An isoleucine near the end of the chain stands out at the binding site of bacterial small ribosomal subunit protein uS10. It sits on a strand, in a site made of strands, a helix and neighbouring loops, and the binder facing it is a 118-residue nanobody.

The target sequence is: MSSKDIRIRLKSFDHALLDRTTFEIVRLAKSAGAKIKGAISLPRRIQRFTFNKSPHVNKKSREQFEIRTHKRLVIITNPTPQTIEVLTKITLAPGVDVQIN

The starting nanobody is: EVQLVESGGGLVQPGGSLTLSCAASGFTSPIGLMAWYRQAPGKKRELVAGITRGGYAAYMDSVKGRFTISRDNAKNSVYLQMNSLRAEDTAVYYCAALPDGPDRYWYWGQGTLVTVSS

Folding the sequences together gives this model.
């Protein structure tokens, strides 16, 4: 059974960049006549890394780094041919990963 | 090495049919969007039809009802069945692919010429 929806998954380490990119996609898809089931925030992914800054282990001198991957799902219902063209022409900022189903 | 190889172009009479094929190779990620574009002499390249990995297909108005886009995800191939061809369909047809991932780079084939002439 063919889907009538286009599903766009977006990921980025930068949540503000992700939200701006998601908003632009939604705005452009609406201007092309498509209908949108919201920009859905998906559970973020957090990876934590710990290492010591000094040769003597000291919990107060430890550094903990984390990488947060923010996720959004945009579902375009009732896409139009113009929707496909808009998707091909969107210039995304570096650091946004896009998957299209 | 990423490659898109089109085939199936040729000379056909008005009202005739052709099937274009495009085989994609070298991609390390699923291809979320595949499309056919065409460029007639002296004109800008234009989208003919597009299809998502999930199977949604869209067509420009001038080819609706005459052209059918399909894809085989297992083979990373996309097809364009062209029926009821007209002289204005004469163009170089290009396969295009947008893989999933952080890169925003369309990959293009070399093109295959379709000539509709009596």
């Amino acid at each position: 059974m063919s889907s009538k929806d286009i599903r766009i998954r977006l990921k980025s380490f930068d949540h503000a960049l992700l939200d701006r990119t998601t908003f632009e996609i939604v705005r452009l898809a609406k201007s092309a006549g498509a209908k949108i089931k919201g920009a859905i925030s998906l559970p973020r992914r957090i990876q934590r890394f710990t290492f010591n800054k000094s040769p003597h282990v000291n919990k107060k001198s430890r550094e903990q780094f984390e990488i947060r991957t923010h996720k959004r799902l945009v579902i375009i219902t009732n896409p139009t041919p113009q929707t496909i063209e808009v998707l091909t022409k969107i210039t995304l900022a570096p650091g946004v990963d896009v998957q299209i189903n | 090495e990423v490659q898109l190889v089109e085939s199936g172009g040729g000379l056909v009479q008005p009202g005739g049919s052709l099937t274009l094929s495009c085989a994609a190779s070298g991609f390390t990620s699923p291809i979320g969007l595949m499309a056919w574009y065409r460029q007639a002499p002296g004109k800008k390249r234009e989208l003919v039809a597009g299809i998502t990995r999930g199977g949604y297909a869209a067509y420009m108005d001038s080819v609706k009802g005459r052209f059918t886009i399909s894809r085989d995800n297992a083979k990373n191939s996309v097809y364009l069945q062209m029926n009821s061809l007209r002289a204005e369909d004469t163009a170089v047809y290009y396969c295009a692919a947008l893989p999933d991932g952080p890169d925003r780079y369309w990959y293009w084939g070399q093109g295959t010429l379709v000539t509709v002439s009596s």

Every structure and every effect on binding here is computed, not measured. Numbering runs sequentially along each chain, not by an antibody scheme. Each round makes its swaps on the best design so far and is judged against it.

What does R53->L/R104->L do to the interaction? R53 in CDR2 grazes target I100 and N101, while R104 in CDR3 rests on target L92 and hydrogen-bonds to the V96 backbone. The predicted interaction loosens, and no reliable pose emerges. Leucine cannot make that side-chain bond, but either swap could be responsible.

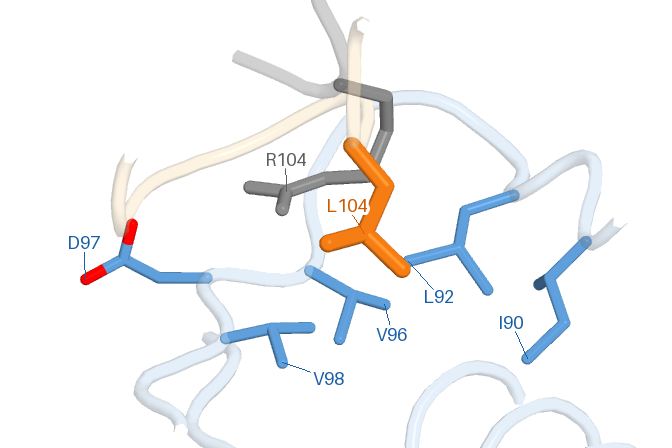
R104->L is shown with target I90, L92 and V96 to V98, the old side chain in gray, the new in orange and target residues in blue. Throughout, dashed lines are the polar contacts of just the one model drawn; the text goes by what most predictions agree on, which may be fewer bonds.

Is L98->I an upgrade, where this CDR3 leucine just reaches target I100? No, it is a predicted downgrade. The pose is uncertain, and so slight a contact does not explain the loss.

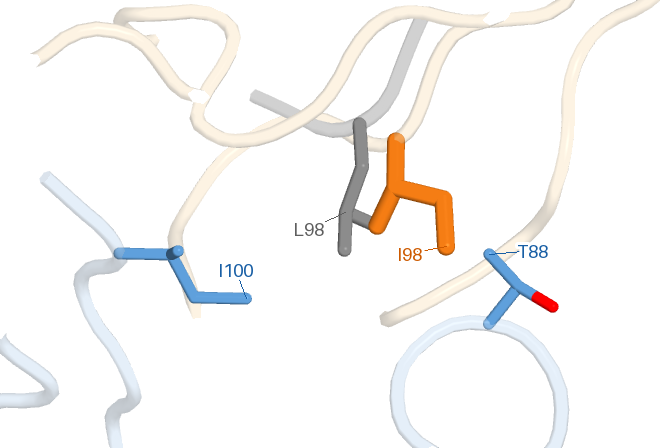
L98->I is shown with target T88 and I100.

What follows for target engagement from T52->L/A58->F? In CDR2, T52 lies against target I6 and I100, and A58 against target P81 and I84. Far weaker engagement is expected. No dependable pose forms, perhaps because one or both larger side chains crowd the interface.

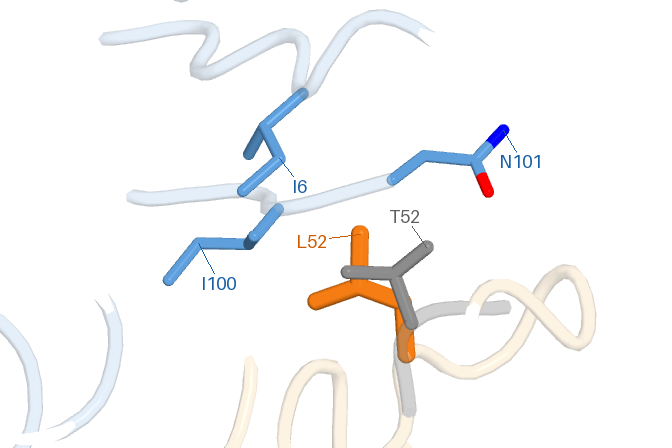
T52->L is shown with target I6, I100 and N101.

Is binding worse or better with G101->F? The backbone of this CDR3 glycine hydrogen-bonds to target D97 and the V98 backbone. Predicted binding is worse. The new contacts are unclear, but a side chain may hinder the close approach to the target's strand.

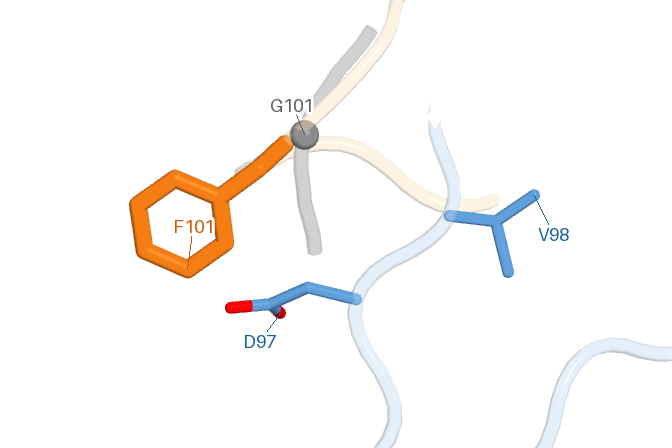
G101->F is shown with target D97 and V98.

Does G32->L sacrifice binding strength, at a CDR1 glycine that skims target I100? Yes, much of the predicted strength goes. The binder cannot be placed reliably, and leucine may be too large for the gap.

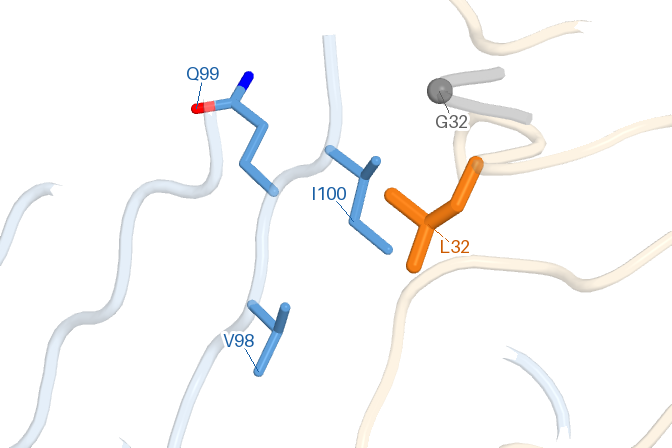
G32->L is shown with target V98, Q99 and I100.

What does A58->G/G101->P do to the interaction? Binder A58 touches target P81 and I84, and binder G101 bonds to target D97 and V98. The modelled interaction loosens greatly, leaving no trustworthy pose. Glycine removes a packing methyl group and proline a backbone hydrogen-bond donor, so both could contribute.

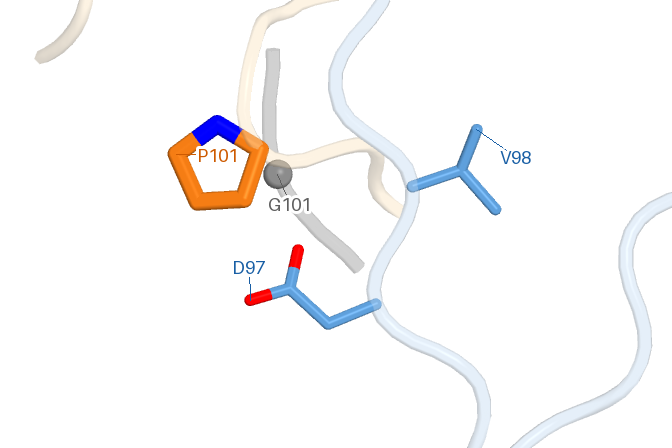
G101->P is shown with target D97 and V98.

Is R53->P an upgrade, where the arginine brushes target I100 and N101? No, it is a computed downgrade, with an unsettled pose. The contacts say little about why, though proline might distort CDR2.

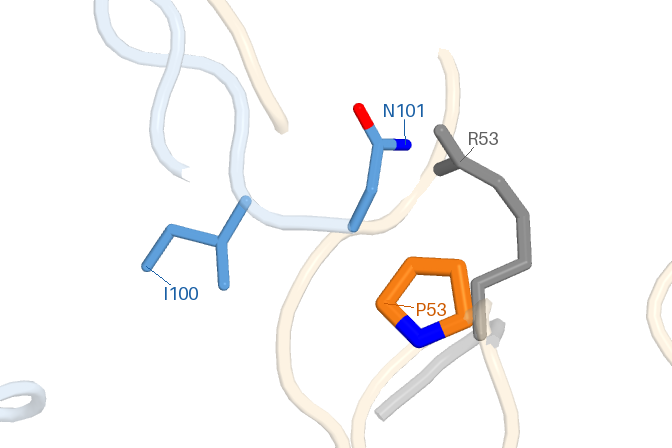
R53->P is shown with target I100 and N101.

How does engagement respond to T52->W, replacing the threonine against target I6 and I100? Weaker engagement is predicted. The new contacts are unreliable, but this result and the earlier round with leucine here both fit a limit on size.

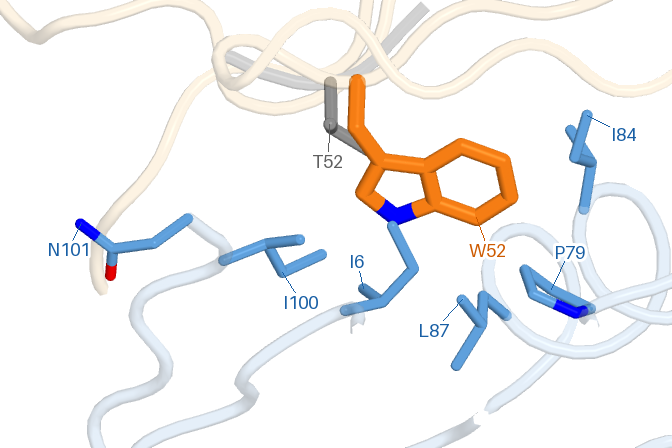
T52->W is shown with target I6, P79, I84, L87, I100 and N101.

Is binding worse or better with G32->A/W106->L? Binder G32 skims target I100, while W106 in CDR3 covers target T88 and bonds to its backbone. Predicted binding is better, and both swaps are carried forward. A32 now presses on target I100, and L106 keeps the T88 contact without the bond. Binder R104 gains hydrogen bonds to the backbones of target L87 and I90. CDR3 may be seated better, though this round cannot divide the credit.

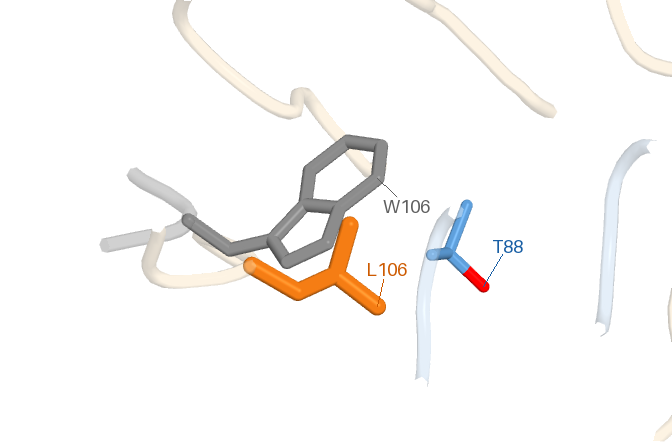
W106->L is shown with target T88.

Does L33->Y sacrifice strength, where this CDR1 leucine meets target L87? Yes, the predicted sacrifice is large. No clear pose results, and the longer, polar-tipped ring probably fits poorly against the target's helix.

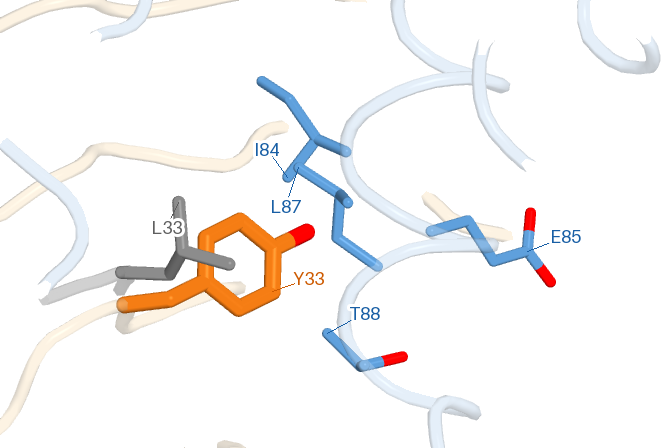
L33->Y is shown with target I84, E85, L87 and T88.

What does T52->V/Y56->G do to the interaction? Binder T52 now touches target I6, while Y56 in CDR2 spans target K4, I6, P79 and I84 and bonds to the P79 backbone. The modelled interaction tightens, and both swaps are kept. V52 nestles against target I6, I100 and N101, while G56 hardly reaches the target. Framework Y37 gains packing and a hydrogen bond with target E85, and binder A58 reaches target P79. Binder G101 loses its bond to target V98, as does R104 with target L87 and I90. Removing the ring may let the binder settle differently.

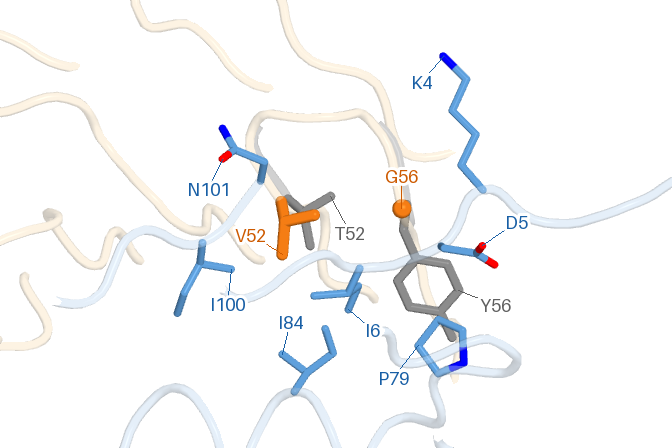
T52->V/Y56->G is shown with target K4, D5, I6, P79, I84, I100 and N101.

Is A58->G an upgrade, with the alanine now against target P79, T80 and P81? No, it is a predicted downgrade. Glycine only grazes target P79 and I84, suggesting that the methyl group fills useful space at the start of the helix.

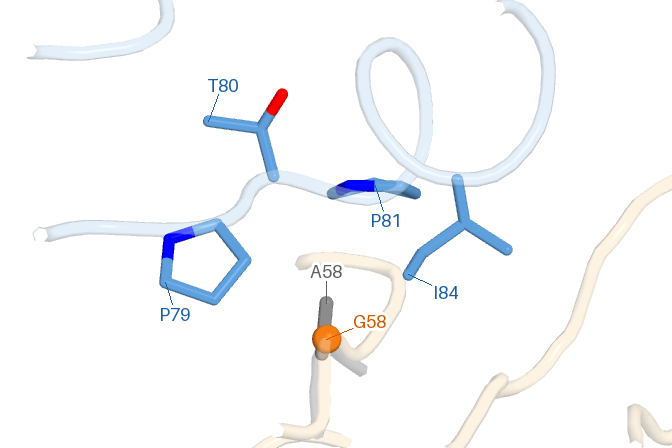
A58->G is shown with target P79, T80, P81 and I84.

What follows for engagement from R104->K, where the arginine leans on target L92? Little change is expected, and arginine stays. Lysine bonds to the backbone of target V98 instead, so one contact may offset the other.

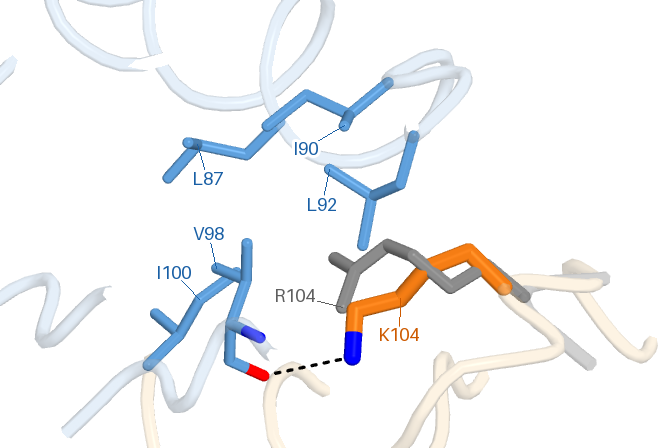
R104->K is shown with target L87, I90, L92, V98 and I100.

Is binding worse or better with V52->T, where valine meets target I6, I100 and N101? Neither: the prediction is about the same, and valine stays. Threonine, similar in shape, keeps those contacts and bonds to the N101 backbone, while binder R104 regains its bond to target L87. This points to Y56->G as the source of the earlier paired gain.

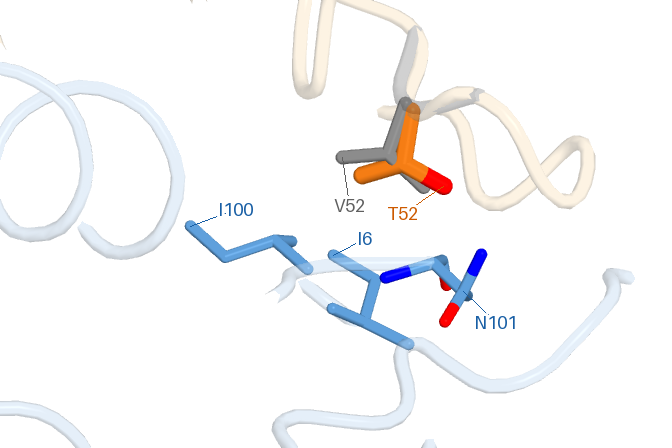
V52->T is shown with target I6, I100 and N101.

Does A32->G sacrifice strength, where the alanine presses on target I100? No, predicted strength improves, making this the best design so far. Glycine scarcely contacts I100, but binder G101 again bonds to target V98, and binder R104 to target L87 and I90. The extra room may help CDR3 settle. The result also suggests that W106->L drove the gain it shared with G32->A.

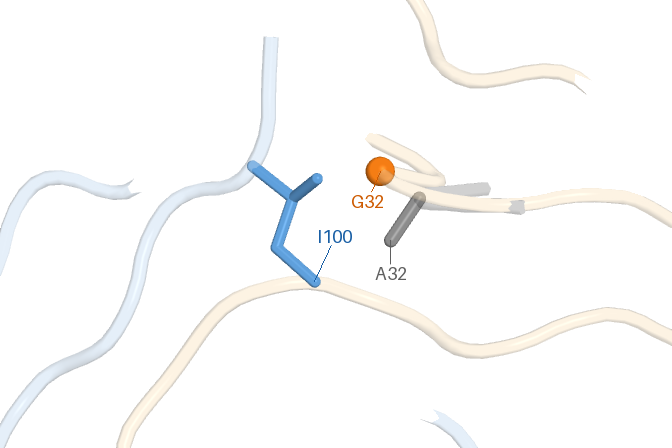
A32->G is shown with target I100.

What does A58->G/P102->T do to the interaction? Binder A58 rests on target T80 and P81, and P102 in CDR3 on target D97. The computed interaction loosens. T102 still meets D97, but G58 only brushes target I84, and binder R104 loses its bond to target L87. Since A58->G also fares worse alone, it is the likelier cause.

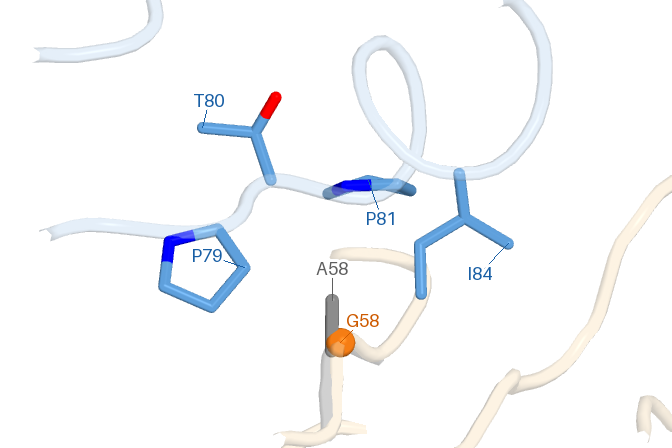
A58->G is shown with target P79, T80, P81 and I84.

Is A58->L an upgrade at that same contact with target T80 and P81? No, it is a modelled downgrade. Leucine meets target P79 and I84 instead, and binder L33 loses contact with target L87 and T88. The added bulk may lever the binder away from the helix.

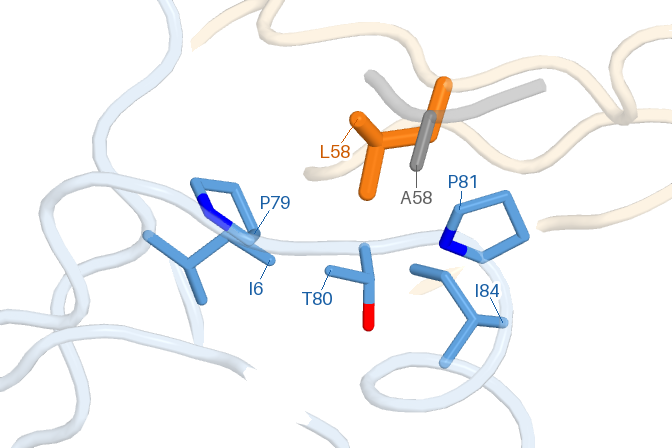
A58->L is shown with target I6, P79, T80, P81 and I84.

How does engagement respond to G56->D/D100->P? Binder G56 skims target K4 and D5, while D100 in CDR3 lies against target Q99 and bonds to the I100 backbone. Far weaker engagement is predicted, without a credible pose. Proline may disrupt the strand contact, or the new aspartate may repel target D5; the two effects cannot be separated.

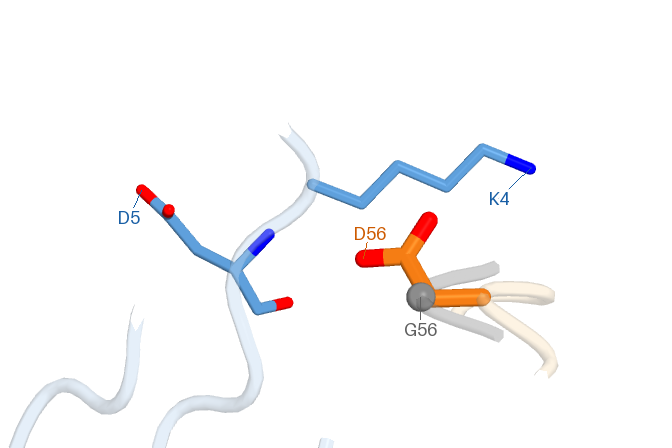
G56->D is shown with target K4 and D5.

Is binding worse or better with G32->V/G101->R? Binder G32 just reaches target I100, and binder G101 pairs backbones with target V98. Predicted binding is worse. V32 contacts target I100, R101 forms a salt bridge with target D97, binder A58 reaches target I84, and binder R104 trades its bond to target L87 for one to V98. However, the backbone pairing is gone, and binder D100 loses its hold on target Q99 and I100. Those strand contacts seem to outweigh the new ones, whichever swap displaces them.

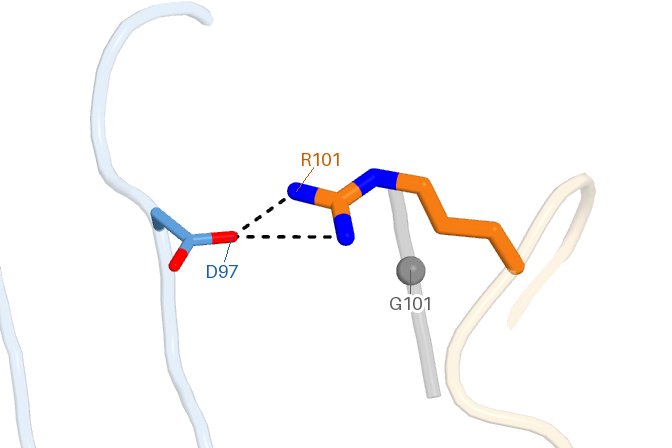
G101->R is shown with target D97, the old binder laid onto the new pose.

The best design overall differs from the start by T52->V/Y56->G/W106->L. Its predicted binding is far better, and its interface is modelled with confidence.

Its sequence is: EVQLVESGGGLVQPGGSLTLSCAASGFTSPIGLMAWYRQAPGKKRELVAGIVRGGGAAYMDSVKGRFTISRDNAKNSVYLQMNSLRAEDTAVYYCAALPDGPDRYLYWGQGTLVTVSS

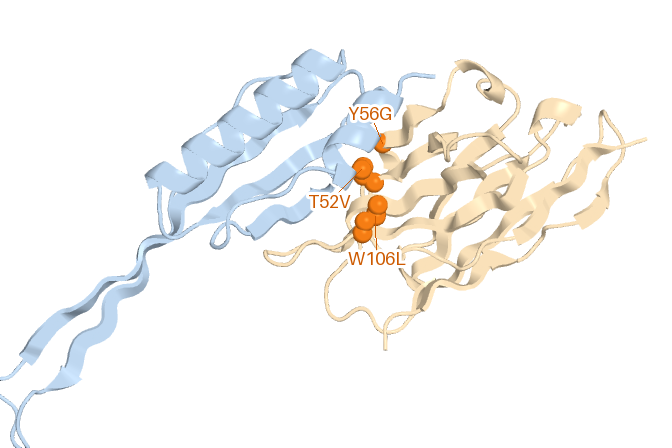
The whole final complex shows the target in pale blue and the binder in pale orange, with side chains that differ from the start as orange spheres.

The predictions favor a binder that covers the target's helix with medium-sized nonpolar side chains. Binder L33, L47 and L106 lie along the stretch from target P81 to T88, and binder Y37 adds a hydrogen bond to target E85. Alanine suits binder position 58 better than glycine or leucine. Position 52 takes a compact valine or threonine against target I6 and I100, and glycine is favored at binder positions 32 and 56.

In CDR3, the predictions favor hydrogen bonds to the target's backbone: D100 to target I100, G101 to target V98, and R104 to target L87 and I90, although lysine at 104 does about as well. They argue against added bulk at binder positions 32, 33, 52, 58 and 101, and against isoleucine at 98. Every variant with a new proline also fares worse, though only at position 53 is it tested alone. Against this target, a close fit appears to matter more than extra side-chain contacts.